# Mutating a minibinder against a bacterial Dps-family protein

The target was a bacterial DNA-binding ferritin-like protein (Dps family), possibly a single domain of it.

Target sequence: MFVSRMIAEKRRYWKYKARTRQLPANYHTAIDALEWYLMYFGPGKGDELMAMLEDLADLFDESAASGTPIRAIVGEDPVEFAEAFRRNYPVGQWIIRERERLTQAIDRVAGNEP

Starting binder sequence: MDLEAFTDEELIELAEFLHEDPNGAIITILAAMDDEDSEPFLRDVIGFEDFESFADSMREEIRRELERRRRQQ

Modelled complex:
Amino acid sequence: MFVSRMIAEKRRYWKYKARTRQLPANYHTAIDALEWYLMYFGPGKGDELMAMLEDLADLFDESAASGTPIRAIVGEDPVEFAEAFRRNYPVGQWIIRERERLTQAIDRVAGNEP
Amino acid sequence: MDLEAFTDEELIELAEFLHEDPNGAIITILAAMDDEDSEPFLRDVIGFEDFESFADSMREEIRRELERRRRQQ
């Protein structure tokens, strides 16, 4: 099961990388930097990360084809761009659990305030 | 991750993938995992200085597994 999923996901990833490698050099460098960031600070769930990267590749393909400058794509704050982009995707269950743990801890102590 | 579930050919391909594209290999492994396996894997990955260092560690694990199999023949 895991090995067969590995084969399928490897094929999916290679299709994505083939797309990014066809981009002009500056666009390819930019999407690689976003991929790097999102591996660390993305959804924490690989299938959602792949969906994000495929959508990002769609955006960069379209932008390169229409001559949209990279700054116009990502804005003046590329970290905020990446975070806003990521928010459109569900995160892994372990992140949801950590968010719940935080919320519940705060709610517990705040509920005991005079 | 259970390396015993892979054939020798699959392990060789995985090691090559890890060498040529550490990011892609890590993304692919994560995409194949269930959520409950993702957390410990990601915690392990972020414990390394960079993805290349993690990939080198996995390649060494693969090498040791292939060597173990060879000794059993």

All structures and outcomes here were computed predictions, and no binding was measured.

## N23Q

With N23Q, the predicted interface was about as good as that of the starting design, which remained the current lead. In binder helix 2, N23 rested against target M39. The longer glutamine kept that contact, reached target W36 and hydrogen-bonded to target E35, while binder R43 met target W94. These added contacts brought no evident benefit.

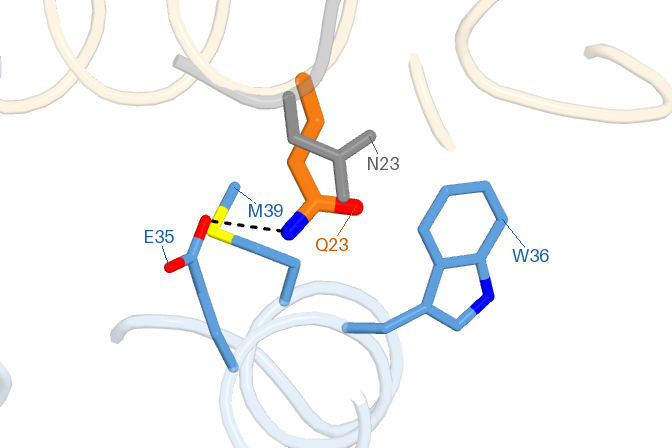
N23Q is shown with the old side chain in gray, the new one in orange, and target E35, W36 and M39 in blue. In every panel, a dashed line is a polar contact in that particular model; the discussion ignores those that don't recur across predictions.

## A31H

Judged against the current lead, the A31H candidate's predicted hold on the target was far looser. The methyl group of A31, in helix 2, had fitted against target E9 and G46. With histidine, the binder could not be placed reliably, so there were no new contacts to read. The ring probably needed more room than the site offered.

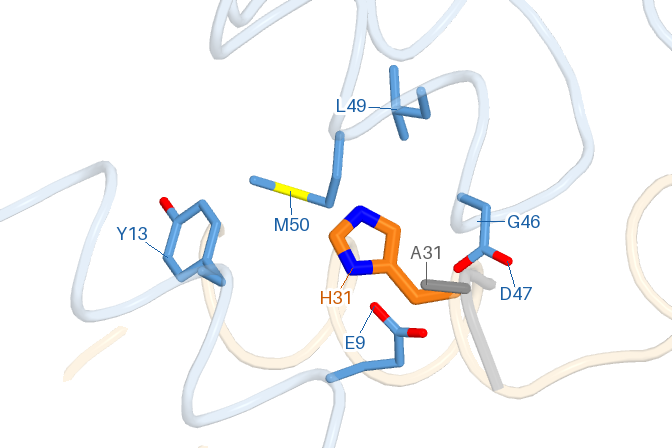
A31H is shown with target E9, Y13, G46, D47, L49 and M50.

## D21M/E39L

According to the model, D21M/E39L likely diminished binding greatly. Binder loop residue D21 had hydrogen-bonded to target Y13, while E39 in helix 3 lay against target W94 and formed a salt bridge with target R97. Neither hydrophobic replacement could supply those polar interactions, but no dependable complex emerged, and the two effects could not be separated.

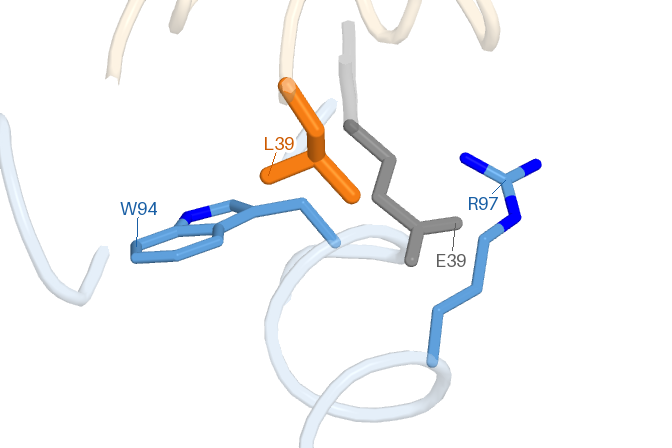
E39L is shown with target W94 and R97.

## F6Y

The predicted effect of F6Y on binding was negative. Both the original phenylalanine and the tyrosine at this loop position sat against target F2 and V3, so the contacts did not explain the decline. One possibility is that the added hydroxyl was poorly suited to such nonpolar neighbors.

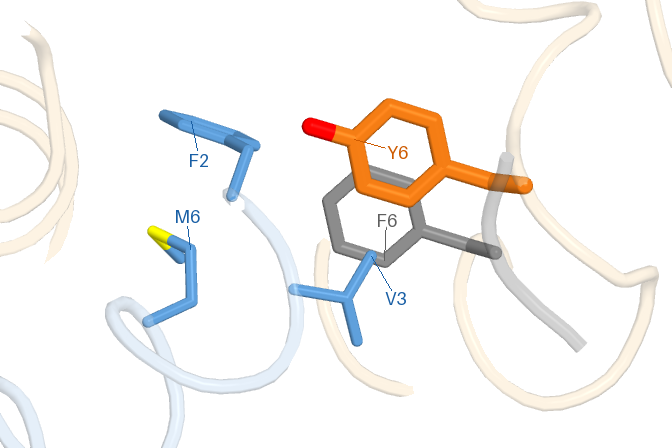
F6Y is shown with target F2, V3 and M6.

## D21K/E49M

Modelled against the target, D21K/E49M showed a large loss in affinity. Binder D21 had supplied the hydrogen bond to target Y13, whereas E49, in another binder loop, only grazed target Y40. The candidate had no trustworthy placement. Lysine cannot accept a hydrogen bond as aspartate does, which made D21K a plausible but unproven cause.

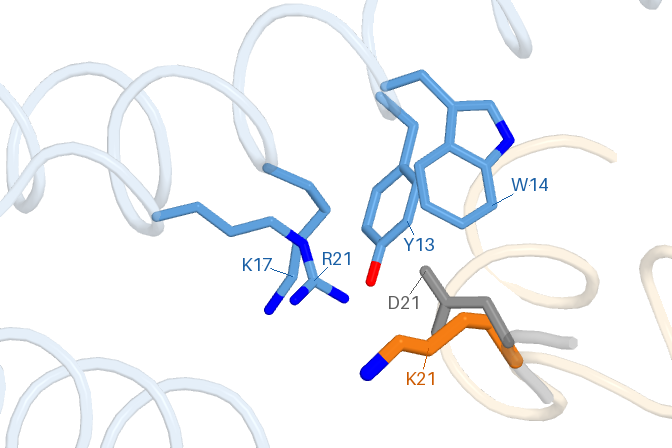
D21K is shown with target Y13, W14, K17 and R21.

## A31K/A32S

After A31K/A32S, predicted binding moved sharply downward. In helix 2, A31 had faced target E9 and G46, and A32 had nestled among target F2, R5 and M6, with a backbone hydrogen bond to R5. The model found no convincing arrangement for the mutant. Crowding by lysine, the polarity of serine or both might have disturbed this close fit.

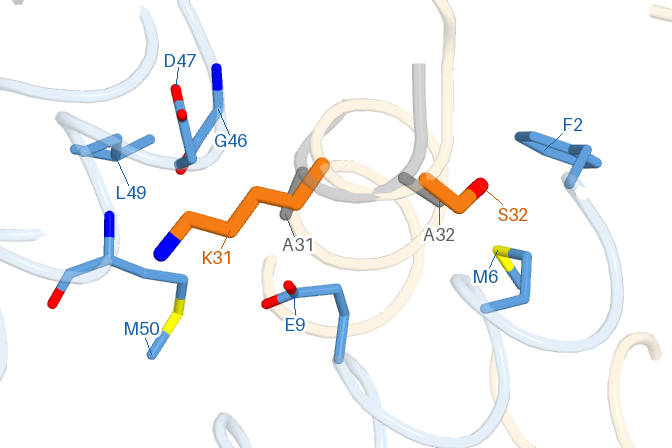
A31K/A32S is laid onto the earlier design's pose, near target F2, M6, E9 and G46.

## A31L

The interface predicted for A31L was far worse than the current lead's. Alanine's contacts with target E9 and G46 gave way to a complex too uncertain to interpret. Since nonpolar leucine fared as badly as histidine and the lysine-containing pair, size was the likeliest shared problem.

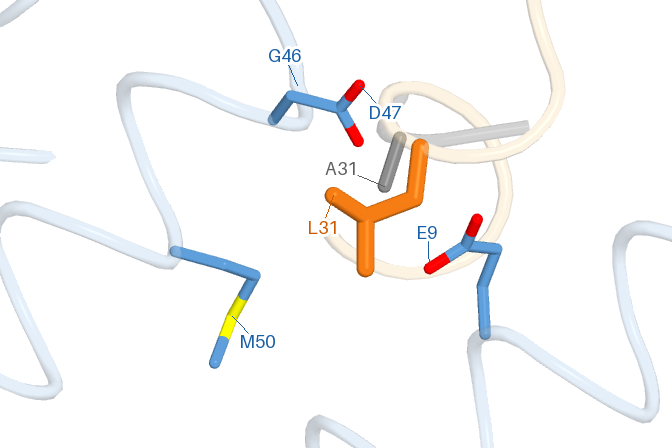
A31L is shown with target E9, G46, D47 and M50.

## E39M

The E39M candidate's modelled grip was looser than the current lead's. Methionine still leaned on target W94, and binder F6 picked up target M6, but the salt bridge to target R97 disappeared. That pairing apparently outweighed any repulsion between the original glutamate and nearby target E98.

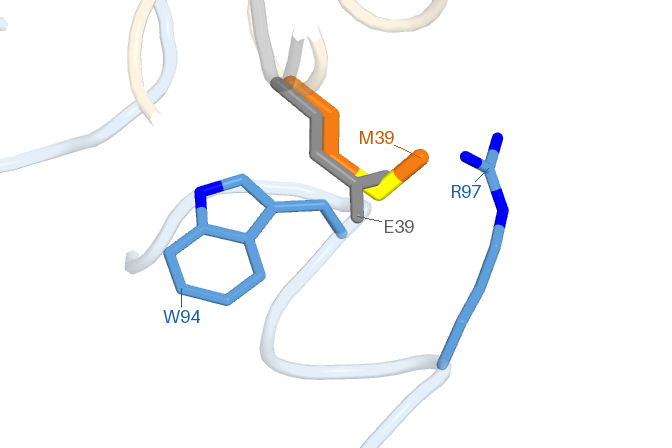
E39M is shown with target W94 and R97.

## A5V/T28Q

The model indicated that A5V/T28Q likely weakened binding severely. Binder loop residue A5 had only brushed target V3, while T28 in helix 2 was seated against target M6, E9 and K10. No reliable binding geometry remained. Glutamine may have been too long for that seat, although A5V could also have contributed.

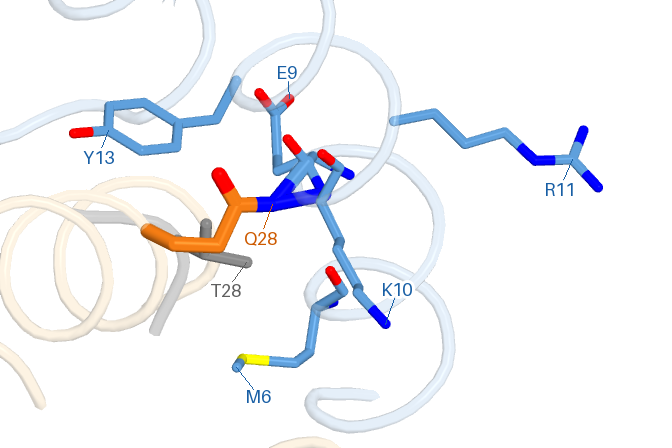
T28Q is shown with target M6, E9, K10, R11 and Y13.

## L42W

The computed effect of L42W on binding was positive, and this candidate became the current lead. In helix 3, leucine had touched target G44 and W94; tryptophan instead lay against target Y40, G42 and P43. Its broad ring plausibly covered this helix end and loop better, since glycine leaves backbone exposed and proline pairs well with aromatic rings.

Binder L30 and S38 also gained contact with target P43. Binder D35 left target Q93 and gained a hydrogen bond to the backbone of target G46, so the benefit may have extended beyond the ring itself.

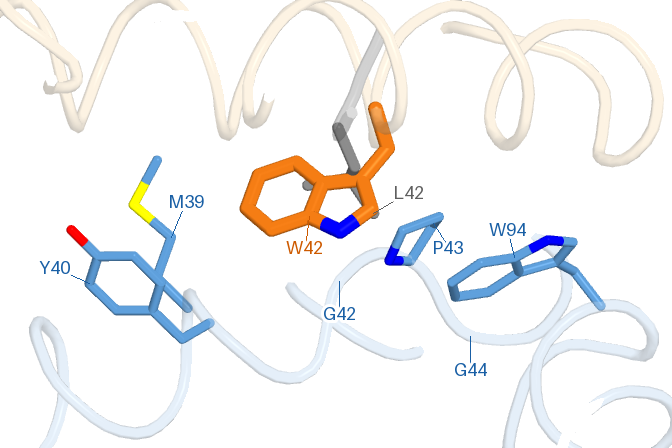
L42W is shown with target M39, Y40, G42, P43, G44 and W94.

## T28V/S38A

Added to L42W, T28V/S38A gave a predicted gain in affinity, and all three mutations were carried forward as the current lead. V28 kept threonine's contacts with target M6, E9 and K10 and added Y13. In helix 3, A38 touched target P43 as serine had. Elsewhere, binder E10 gained contact with target V3, and binder N23 lost one with target W36.

Both mutations removed a hydroxyl with little change in size, which may have made these positions easier to bury. Neither was tried alone, so the credit belonged to the pair.

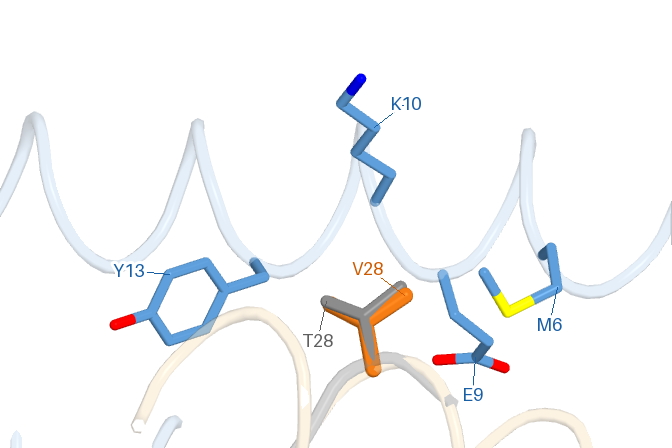
T28V is shown with target M6, E9, K10 and Y13.

## D21I

Per the model, binding after D21I fell far below that of the current lead. Isoleucine could not reproduce aspartate's hydrogen bond to target Y13, and the binder's position became uncertain. This single mutation, consistent with both earlier pairs that replaced D21, suggested that the aspartate mattered for that bond or for the shape of its loop.

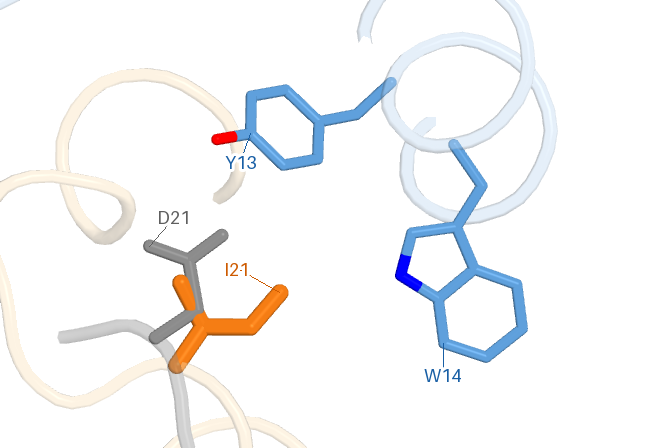
D21I is laid onto the earlier design's pose, beside target Y13 and W14.

## F6I

F6I produced a much poorer predicted interface than the current lead's. Phenylalanine had covered target F2 and V3, whereas isoleucine met V3 and I7. Binder I29 gained target F2, but binder L30 and A38 lost target P43, and binder D35 lost its hydrogen bond to target G46. Exchanging a flat ring for a branched chain seemed to shift the binder enough to disrupt distant contacts.

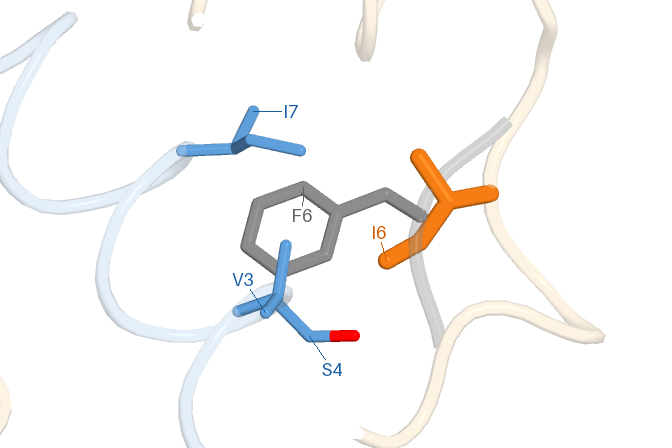
F6I is shown with target V3, S4 and I7, with the old binder laid onto the new pose.

## F6M/L30E

Compared with the current lead, F6M/L30E was expected to hold the target less firmly. The binder's new methionine retained target V3 but lost F2, and E30 in helix 2 stayed against target P43. Binder I27 lost target L53 and binder I29 lost target M6, although binder D21 and N23 gained packing against target Y13 and W36, respectively. Either the missing ring or a charge beside proline could have been responsible.

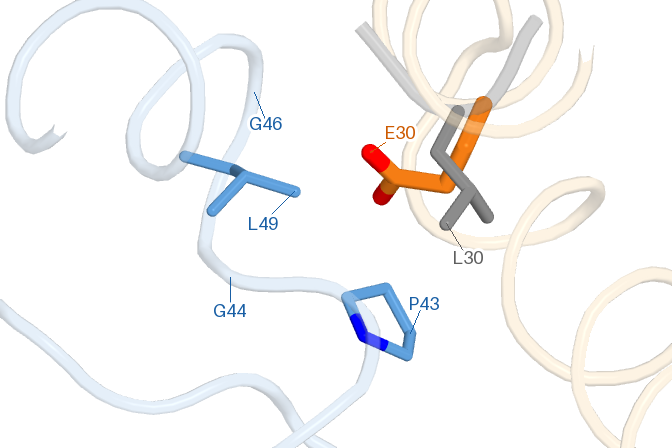
L30E is shown with target P43, G44, G46 and L49.

## E10I/M33E

By the model's account, E10I/M33E likely reduced binding. E10 in helix 1 had rested on target V3, while isoleucine only skimmed target V3 and M6. Binder loop position 33 still touched target F2, now with a charged side chain, and binder I29 lost target M6. Poorer coverage of this hydrophobic patch was a reasonable explanation, with neither mutation singled out.

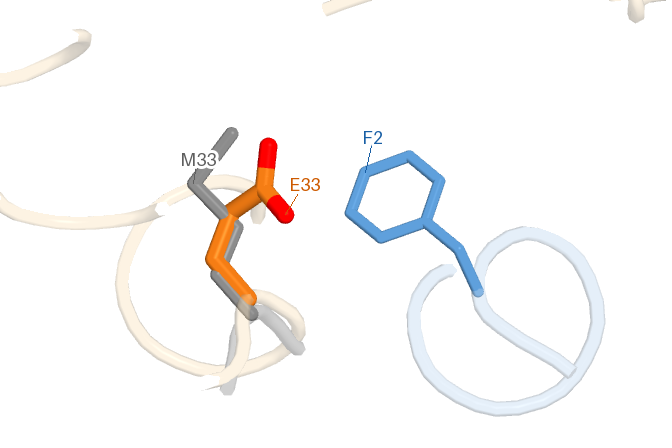
M33E is shown with target F2.

## D35Q/W42L

The predicted effect of D35Q/W42L was strongly negative. In helix 3, Q35 kept target K45 and reached target Q93 but lacked aspartate's hydrogen bond to the target G46 backbone. Binder W42 had by now been touching target Y40, G42, P43 and W94; leucine retained only W94. Binder N23 gained target W36. Undoing the earlier tryptophan gain probably hurt, but both mutations removed contacts with the same target loop.

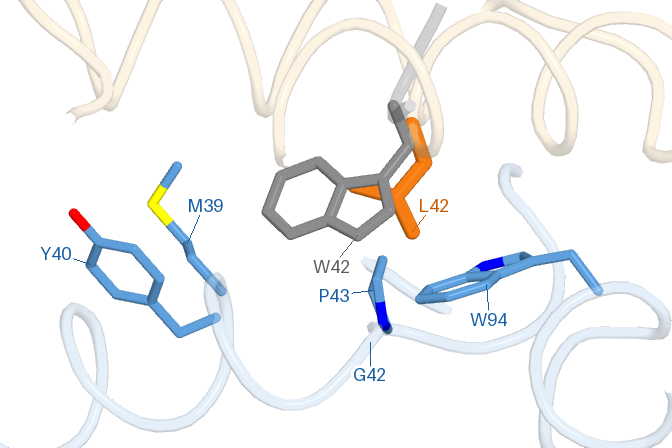
W42L is shown with target M39, Y40, G42, P43 and W94.

## E13D

The E13D candidate showed essentially no change in computed affinity and was not carried forward. In helix 1, both glutamate and the shorter aspartate made only glancing contact with target K10, while binder F6 gained target M6. A peripheral site with its charge preserved apparently tolerated the shortening.

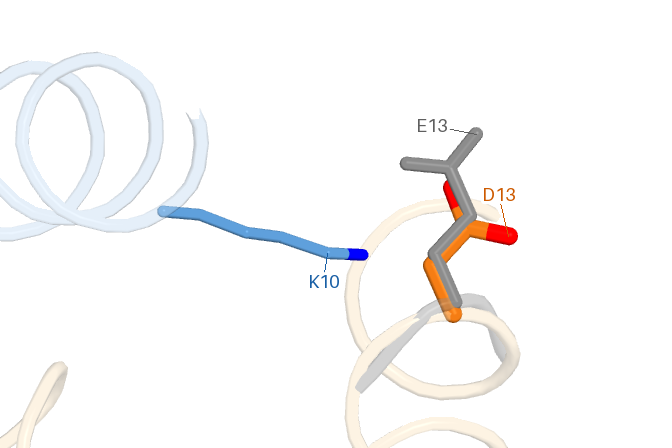
E13D is shown with target K10.

## F17L

With F17L, modelled binding moved downward from the current lead. F17 in helix 1 had lain against target K10 and Y13, but leucine made no lasting contact with the target. A new salt bridge from binder E13 to target K10 and a contact between binder N23 and target W36 did not compensate. The ring's reach probably mattered.

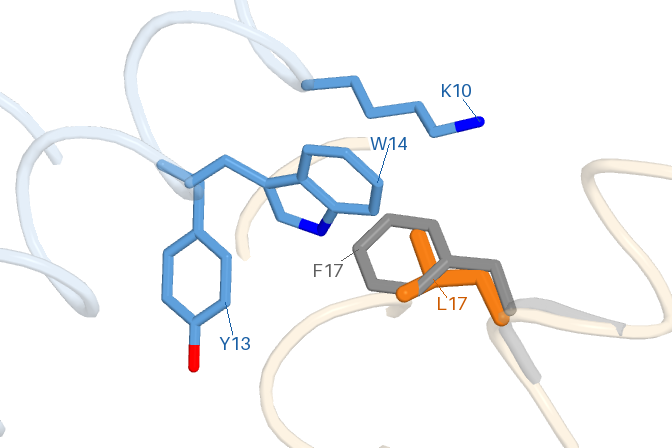
F17L is shown with target K10, Y13 and W14.

## E13V/F51Y

The predicted interface of E13V/F51Y was likely worse than the current lead's. Binder V13 still only grazed target K10, Y51 in helix 4 kept phenylalanine's contacts with target M39 and Y40, and binder N23 gained target W36. These contacts did not explain the decline, which might have reflected the lost charge or the added hydroxyl.

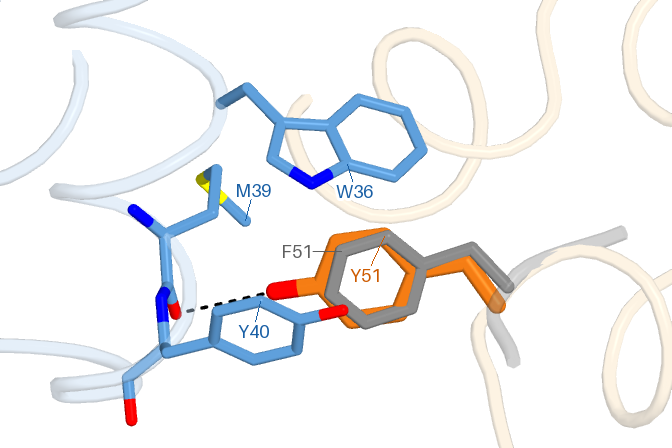
F51Y is shown with target W36, M39 and Y40.

## T28V/S38A/L42W and what the target wants

The best design overall carried T28V/S38A/L42W. It was predicted to bind far better than the starting design, and its interface was modelled with confidence.

Final binder sequence: MDLEAFTDEELIELAEFLHEDPNGAIIVILAAMDDEDAEPFWRDVIGFEDFESFADSMREEIRRELERRRRQQ

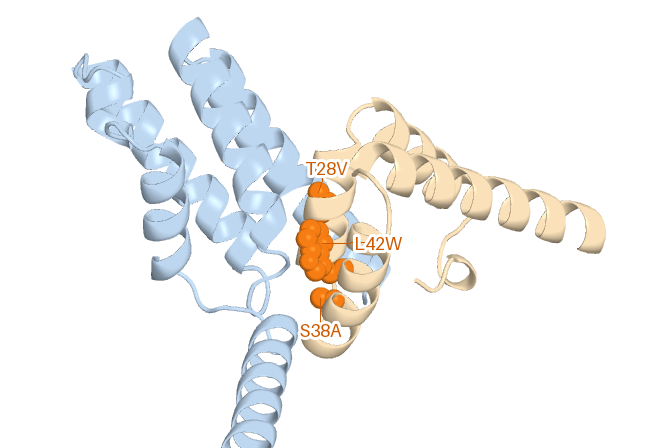
The whole final complex is shown with the target in pale blue, the binder in pale orange and the T28V/S38A/L42W side chains as orange spheres.

The predictions favored a closely fitted, mostly nonpolar binder helix 2 at the center of the interface. Its I27, never mutated, touched target Y13, E35, M39, L49, M50 and L53. Compact side chains suited the positions nearby: alanine at 31, where every candidate with a larger residue fared far worse, and valine at 28, which helped in combination with alanine at 38 in helix 3.

Around that center, the predictions favored aromatic rings on the binder: tryptophan at 42 against target Y40, G42, P43 and W94, phenylalanine at 6 against target F2 and V3, and phenylalanine at 17 against target K10 and Y13. They also favored two acidic binder residues, D21 for its hydrogen bond to target Y13 and E39 for its salt bridge to target R97. Binder D34, D35 and R43 made further polar links to target R5, G46 and E98, respectively, though their individual value was untested.

On this evidence, the changes to avoid were bulk at binder position 31, replacing the acids at 21 and 39, trading the rings at 6, 17 and 42 for aliphatic chains, and adding a hydroxyl at 6. Glutamine at 28 and glutamate at 30 or 33 were also suspect, although each appeared only alongside another mutation.